# Reshaping a nanobody against pantoate-beta-alanine ligase

The surface this nanobody covers on pantoate-beta-alanine ligase from Falsiroseomonas stagni spans beta strands, a neighbouring helix and a loop. All structures and binding outcomes here are computed, and none is measured in an assay.

Target sequence: MREADGLAMSSRNIRLSPAERALAPLLPKLMRDALDRIANGAPPDPVLTDAQDQLRAAGFAPDYLALVQPETLAPWQSGPGRLLAAARLGDVRLLDNVALAAPG

Starting nanobody: EVQLVESGGGLVQAGGSLRLSCAASGSIRSVFSVGWYRQAPGKQRVVVASIQGSGSIFYSNSVKGRFTISRDNAKNTVYLQMNSLKPEDTAVYYCWLIRRLFQSYWGQGTQVTVSS

Numbering is sequential along each chain and follows no antibody scheme. CDR1, CDR2 and CDR3 are the binder's variable loops. Each trial modifies the current lead, the best design so far, and is compared with it.

## F102N

What happens when CDR3 trades a phenylalanine for asparagine? Predicted affinity increases greatly, and F102N is kept. The starting design has no reliable placement, whereas binder Asn102 now rests against target Leu48 and Ala66 and hydrogen-bonds to the Leu67 backbone. Its amide probably helps anchor the loop, offering a bond that phenylalanine's ring cannot.

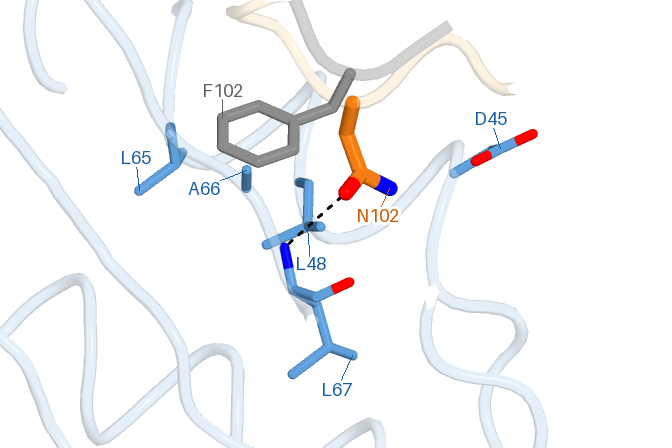
F102N near target Leu48, Ala66 and Leu67, with the old side chain gray, the new one orange and target residues blue. Only one of the repeated predictions is pictured each time, with dashes for its possible hydrogen bonds; the text goes by what most predictions agree on, which may be fewer bonds.

## F58R/R100Y/L101G/N102W

How does a new CDR2 charge combine with three consecutive CDR3 replacements? The variant comes out far behind in the prediction, with no dependable placement. It gives up binder Arg100's salt bridge to target Asp63, binder Leu101's packing against target Gln52 and Tyr64, and the Asn102 amide. Any of these could matter.

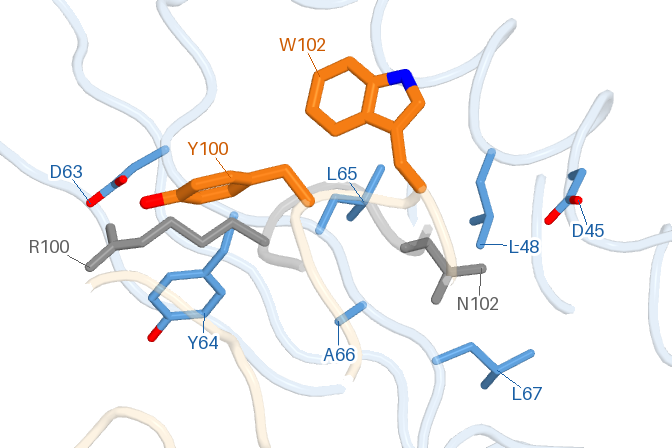
N102W/R100Y near target Leu48, Asp63, Tyr64 and Leu67.

## F58Y/S104D

What about adding a hydroxyl to CDR2 and an acid to CDR3? Predicted binding is much weaker, and the docking becomes uncertain. In the current lead, Phe58 touches target Thr72 and Ser104 touches target Pro75. Greater polarity may disturb either contact.

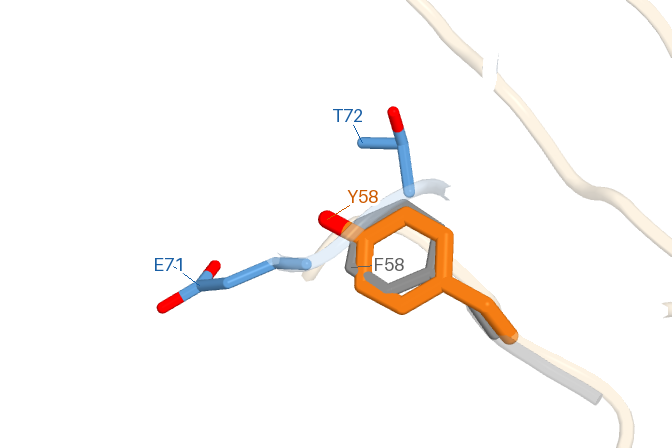
F58Y beside target Glu71 and Thr72.

## S30N/Q52F/I57L/L101M

Do uncharged replacements across all three loops help or hurt? Computed binding goes up, and all four carry forward. Binder Phe52 reaches target Thr72 as well as Leu73, which glutamine already touched. Binder Met101 keeps leucine's contacts, adds target Pro62 and Asp63, and hydrogen-bonds through its backbone to target Gln52. Binder positions 30 and 57 make no lasting contact, so broader packing is the likeliest cause, though no replacement is tested alone.

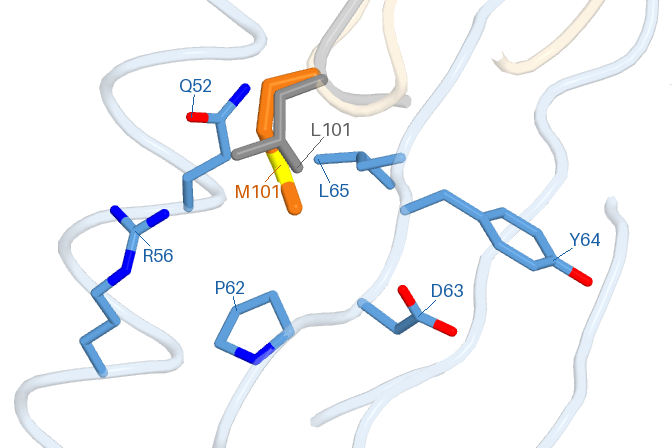
L101M among target Gln52, Pro62, Asp63 and Tyr64.

## F32L/V34M/F52L/N102Y

What if two phenylalanines become leucines while two other side chains grow? This is a far poorer predicted binder, with no trustworthy orientation. Binder Phe32 ordinarily covers target Tyr64, Ala66, Val68, Leu73 and Leu84. Leucine may fill that hydrophobic patch less well, but the contacting residues at binder positions 52 and 102 change too.

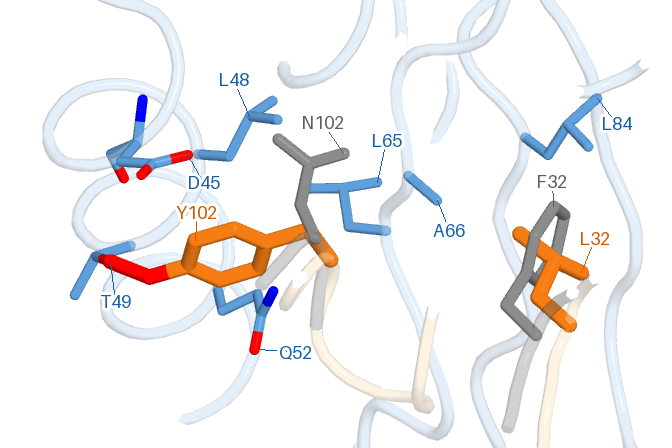
N102Y/F32L near target Leu48, Ala66 and Leu84.

## N102Y/S104R

How does CDR3 fare with a tyrosine and an arginine? Predicted affinity decreases. Binder Tyr102 retains asparagine's contacts and adds target Pro44 and Asp45. Binder Arg104 forms a salt bridge with target Asp45 and a hydrogen bond to the Trp76 backbone. Although binder Trp96 loses target Leu73, the contacts mostly grow and do not readily explain the decline.

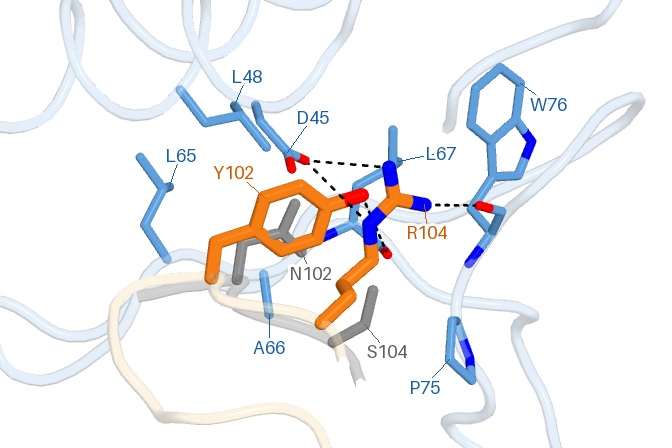
N102Y/S104R near target Asp45, Leu48, Pro75 and Trp76.

## F32L/W96L/M101E/N102L

What follows from three new leucines and a glutamate? Computed binding goes down sharply, leaving the placement unresolved. The binder loses the Phe32 ring and the Trp96 ring, which lay against target Leu73, Ala74 and Pro75. Binder Glu101 might also be repelled by target Asp63, but these effects cannot be separated.

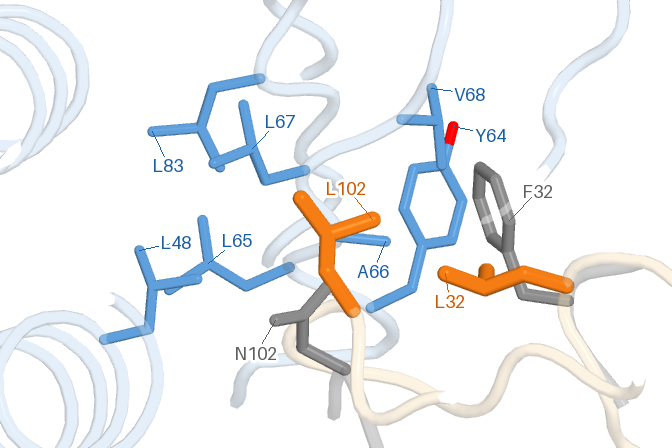
F32L/N102L near target Leu48, Tyr64, Ala66 and Val68.

## F58K/I98L

Where do a CDR2 lysine and a shifted branch in CDR3 take the design? It comes out ahead in the prediction and becomes the current lead. Where binder Phe58 touched target Thr72, Lys58 meets Glu71 and hydrogen-bonds to its backbone, plausibly helped by their opposite charges. Binder Leu98 keeps target Pro75 but drops Ala74, while binder Phe52 and Trp96 lose target Thr72 and Leu73, respectively. The pair improves the design despite this lost packing.

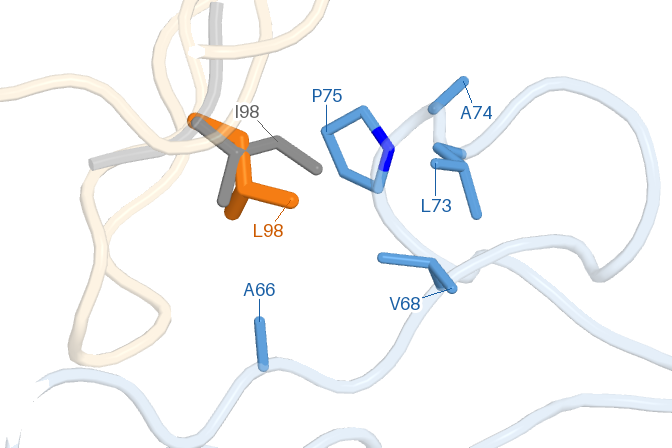
I98L near target Leu73, Ala74 and Pro75.

## R100P

What does proline do in place of a CDR3 arginine? Predicted binding is stronger, so R100P stays. The salt bridge to target Asp63 disappears, but packing against Tyr64 and the backbone-to-backbone hydrogen bond with Leu65 survive. Binder Ser33 gains packing against target Leu73 and binder Phe52 regains target Thr72, while binder Lys58 loses its backbone partner. Proline's rigid ring may hold the loop in a shape suited to the target strand.

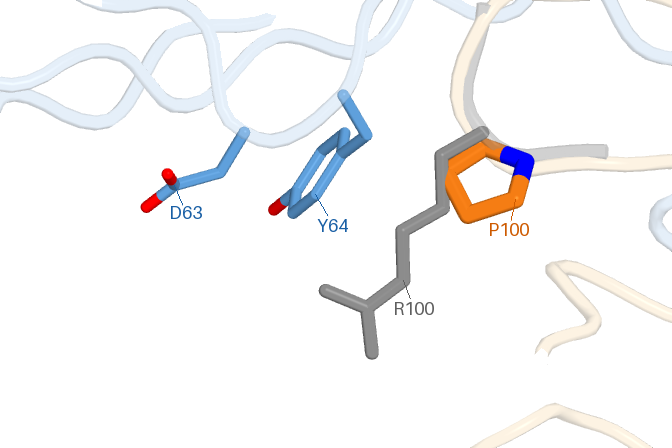
R100P beside target Asp63 and Tyr64.

## S50D/F52M/P100Q/N102D

How do two aspartates and two flexible side chains perform? Predicted affinity decreases steeply, and no clear docking emerges. Binder Ser50 and Asn102 had hydrogen-bonded to the backbones of target Thr72 and Leu67. Charged aspartate side chains cannot donate hydrogen bonds, which may matter alongside the loss of both rings.

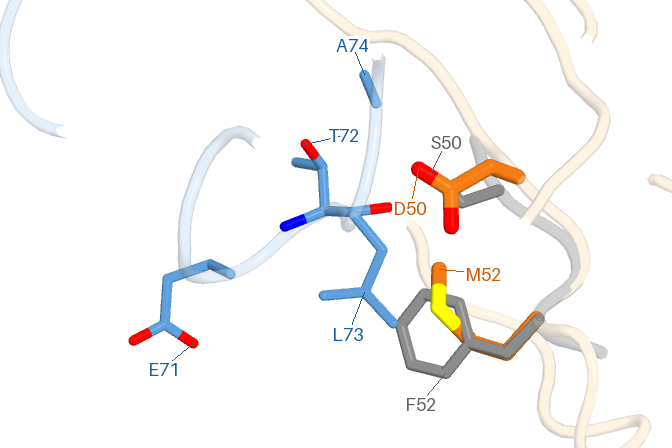
F52M/S50D near target Glu71, Thr72 and Leu73.

## M101F

Is a ring or a flexible chain preferred at binder position 101? Phenylalanine makes a poorer predicted binder. It touches the same target residues as methionine, but the backbone hydrogen bond to target Gln52 is lost, even as binder Lys58 regains its bond to target Glu71. Methionine's flexibility may let the backbone sit more favorably.

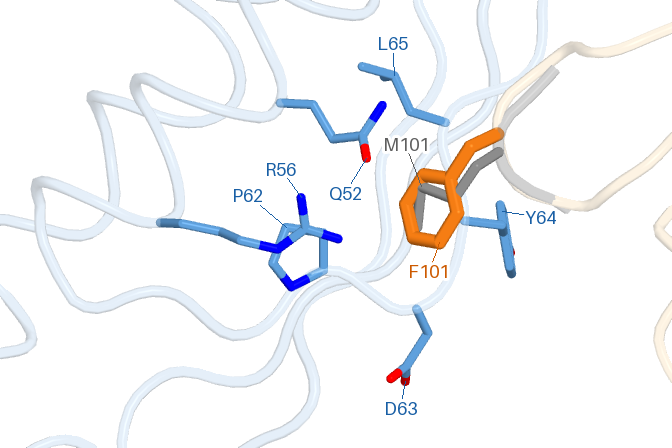
M101F among target Gln52, Pro62, Asp63 and Tyr64.

## L98T

What if binder Leu98 becomes threonine? Computed binding goes down a long way, and the complex is no longer well defined. Leucine lay against target Pro75, and a shorter, polar side chain that branches next to the backbone probably fits that nonpolar ring less well.

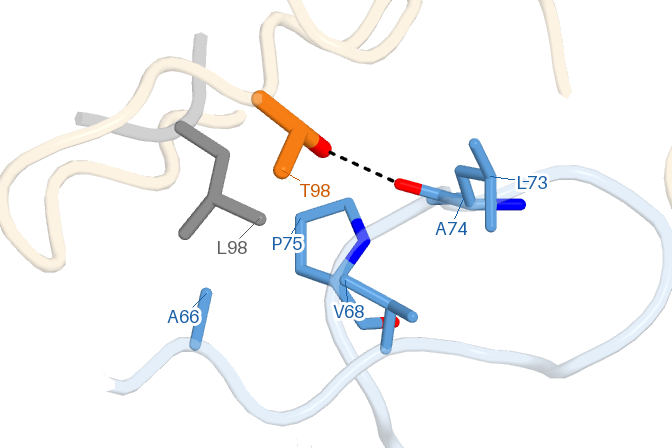
L98T near target Val68, Ala74 and Pro75.

## F52Q/L98R/M101L/N102F

How do three starting residues fare alongside a new arginine? The design falls far behind in the prediction and cannot be placed reliably. It undoes the earlier F102N gain, alters the packing residues at binder positions 52 and 101, and puts a charge where leucine met target Pro75. Each may contribute.

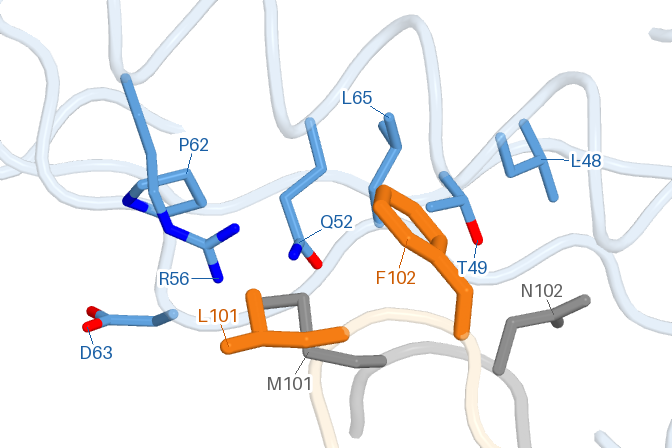
M101L/N102F near target Leu48, Gln52 and Pro62.

## S50D/F52L/N102Y/S104D

What comes of turning two serines into acids, with leucine and tyrosine elsewhere? Predicted binding is far weaker, with no settled orientation. Binder Ser50 and Ser104 had met target Thr72 and Pro75, so both acids replace small neutral groups along the target loop. Their share of the loss is unknown.

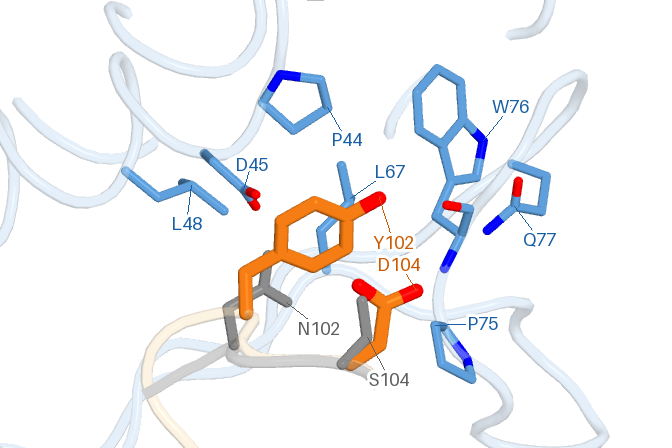
N102Y/S104D near target Asp45, Leu48 and Pro75.

## S104E

And what does glutamate alone do at binder position 104? Predicted affinity decreases greatly, and the docking is left in doubt. Serine fitted against target Pro75. Since arginine here reached target Asp45, glutamate may meet repulsion from that acid, or may simply be costly to pull out of water.

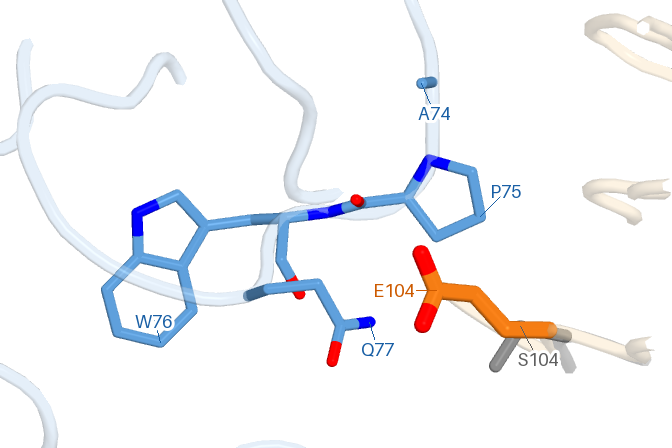
S104E beside target Pro75, Trp76 and Gln77.

## F32L/F52L/M101L/N102F

What results from a leucine in each loop plus a CDR3 phenylalanine? The variant is a much poorer predicted binder, without a convincing placement. It removes the binder's two phenylalanine rings against target Leu73, the methionine reaching target Pro62 and the amide beside target Leu67, so no single cause stands out.

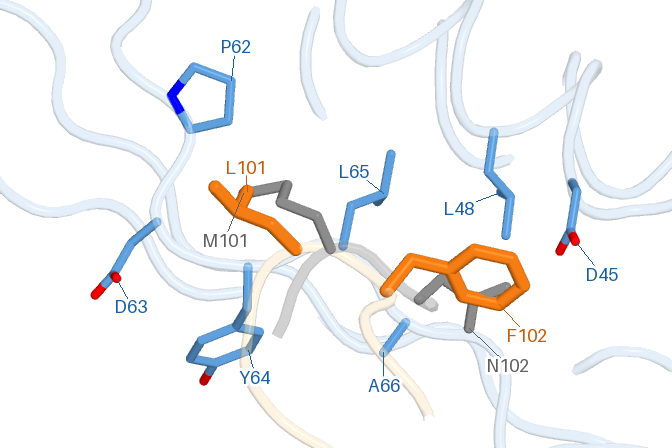
M101L/N102F near target Leu48, Pro62, Tyr64 and Ala66.

## L98I

Does it matter which leucine isomer occupies binder position 98? With isoleucine, computed binding goes down sharply and the placement becomes unreliable. Branching next to the backbone, as in threonine, may spoil the fit against target Pro75. Yet earlier leads docked with Ile98, so the effect seems to depend on the surrounding sequence, and the contacts do not explain its size.

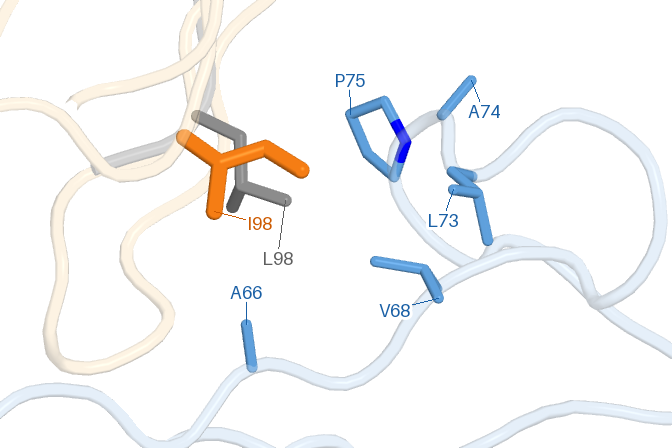
L98I near target Leu73, Ala74 and Pro75.

## S30N/Q52F/I57L/F58K/I98L/R100P/L101M/F102N

The best design overall is the lead produced by the R100P trial. It carries these eight replacements, has a confidently modelled interface, and is a far better predicted binder than the start.

Final nanobody: EVQLVESGGGLVQAGGSLRLSCAASGSIRNVFSVGWYRQAPGKQRVVVASIFGSGSLKYSNSVKGRFTISRDNAKNTVYLQMNSLKPEDTAVYYCWLLRPMNQSYWGQGTQVTVSS

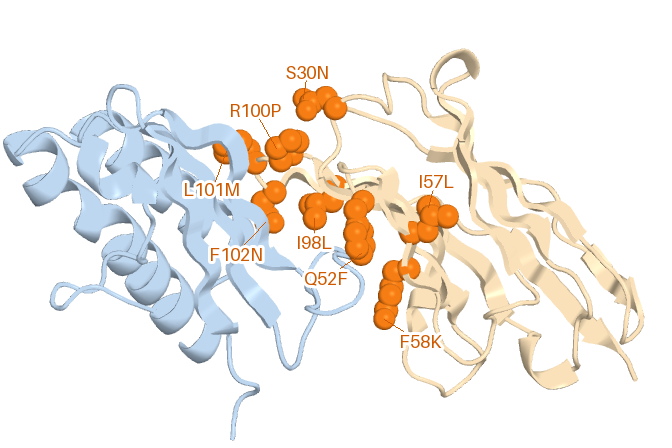
The whole final complex, with the target pale blue, the binder pale orange and side chains that differ from the start as orange spheres.

## What this target wants from a binder

Along the target's strand and helix, the predictions favor rigid Pro100, flexible Met101 and small, polar Asn102 in CDR3. These hydrogen-bond to target Leu65, Gln52 and Leu67, respectively, and each is supported by a single-replacement comparison.

Around target Pro75, they favor binder Leu98 and a small, neutral Ser104, accompanied by Trp96 and framework Trp106. Binder Phe32 covers the hydrophobic strand face, and Phe52 lies over target Thr72 and Leu73, whose backbones bond to binder Ser50 and Ser33. Binder Lys58 forms a salt bridge with target Glu71. Support for the aromatic rings, Ser50 and the lysine is less direct, because none is changed alone.

The predictions argue against threonine or isoleucine at binder position 98 in this final setting, phenylalanine at 101 or 102, and an acid at 104. They favor a well-fitted CDR3 that keeps its backbone hydrogen bonds over one that merely gathers extra contacts.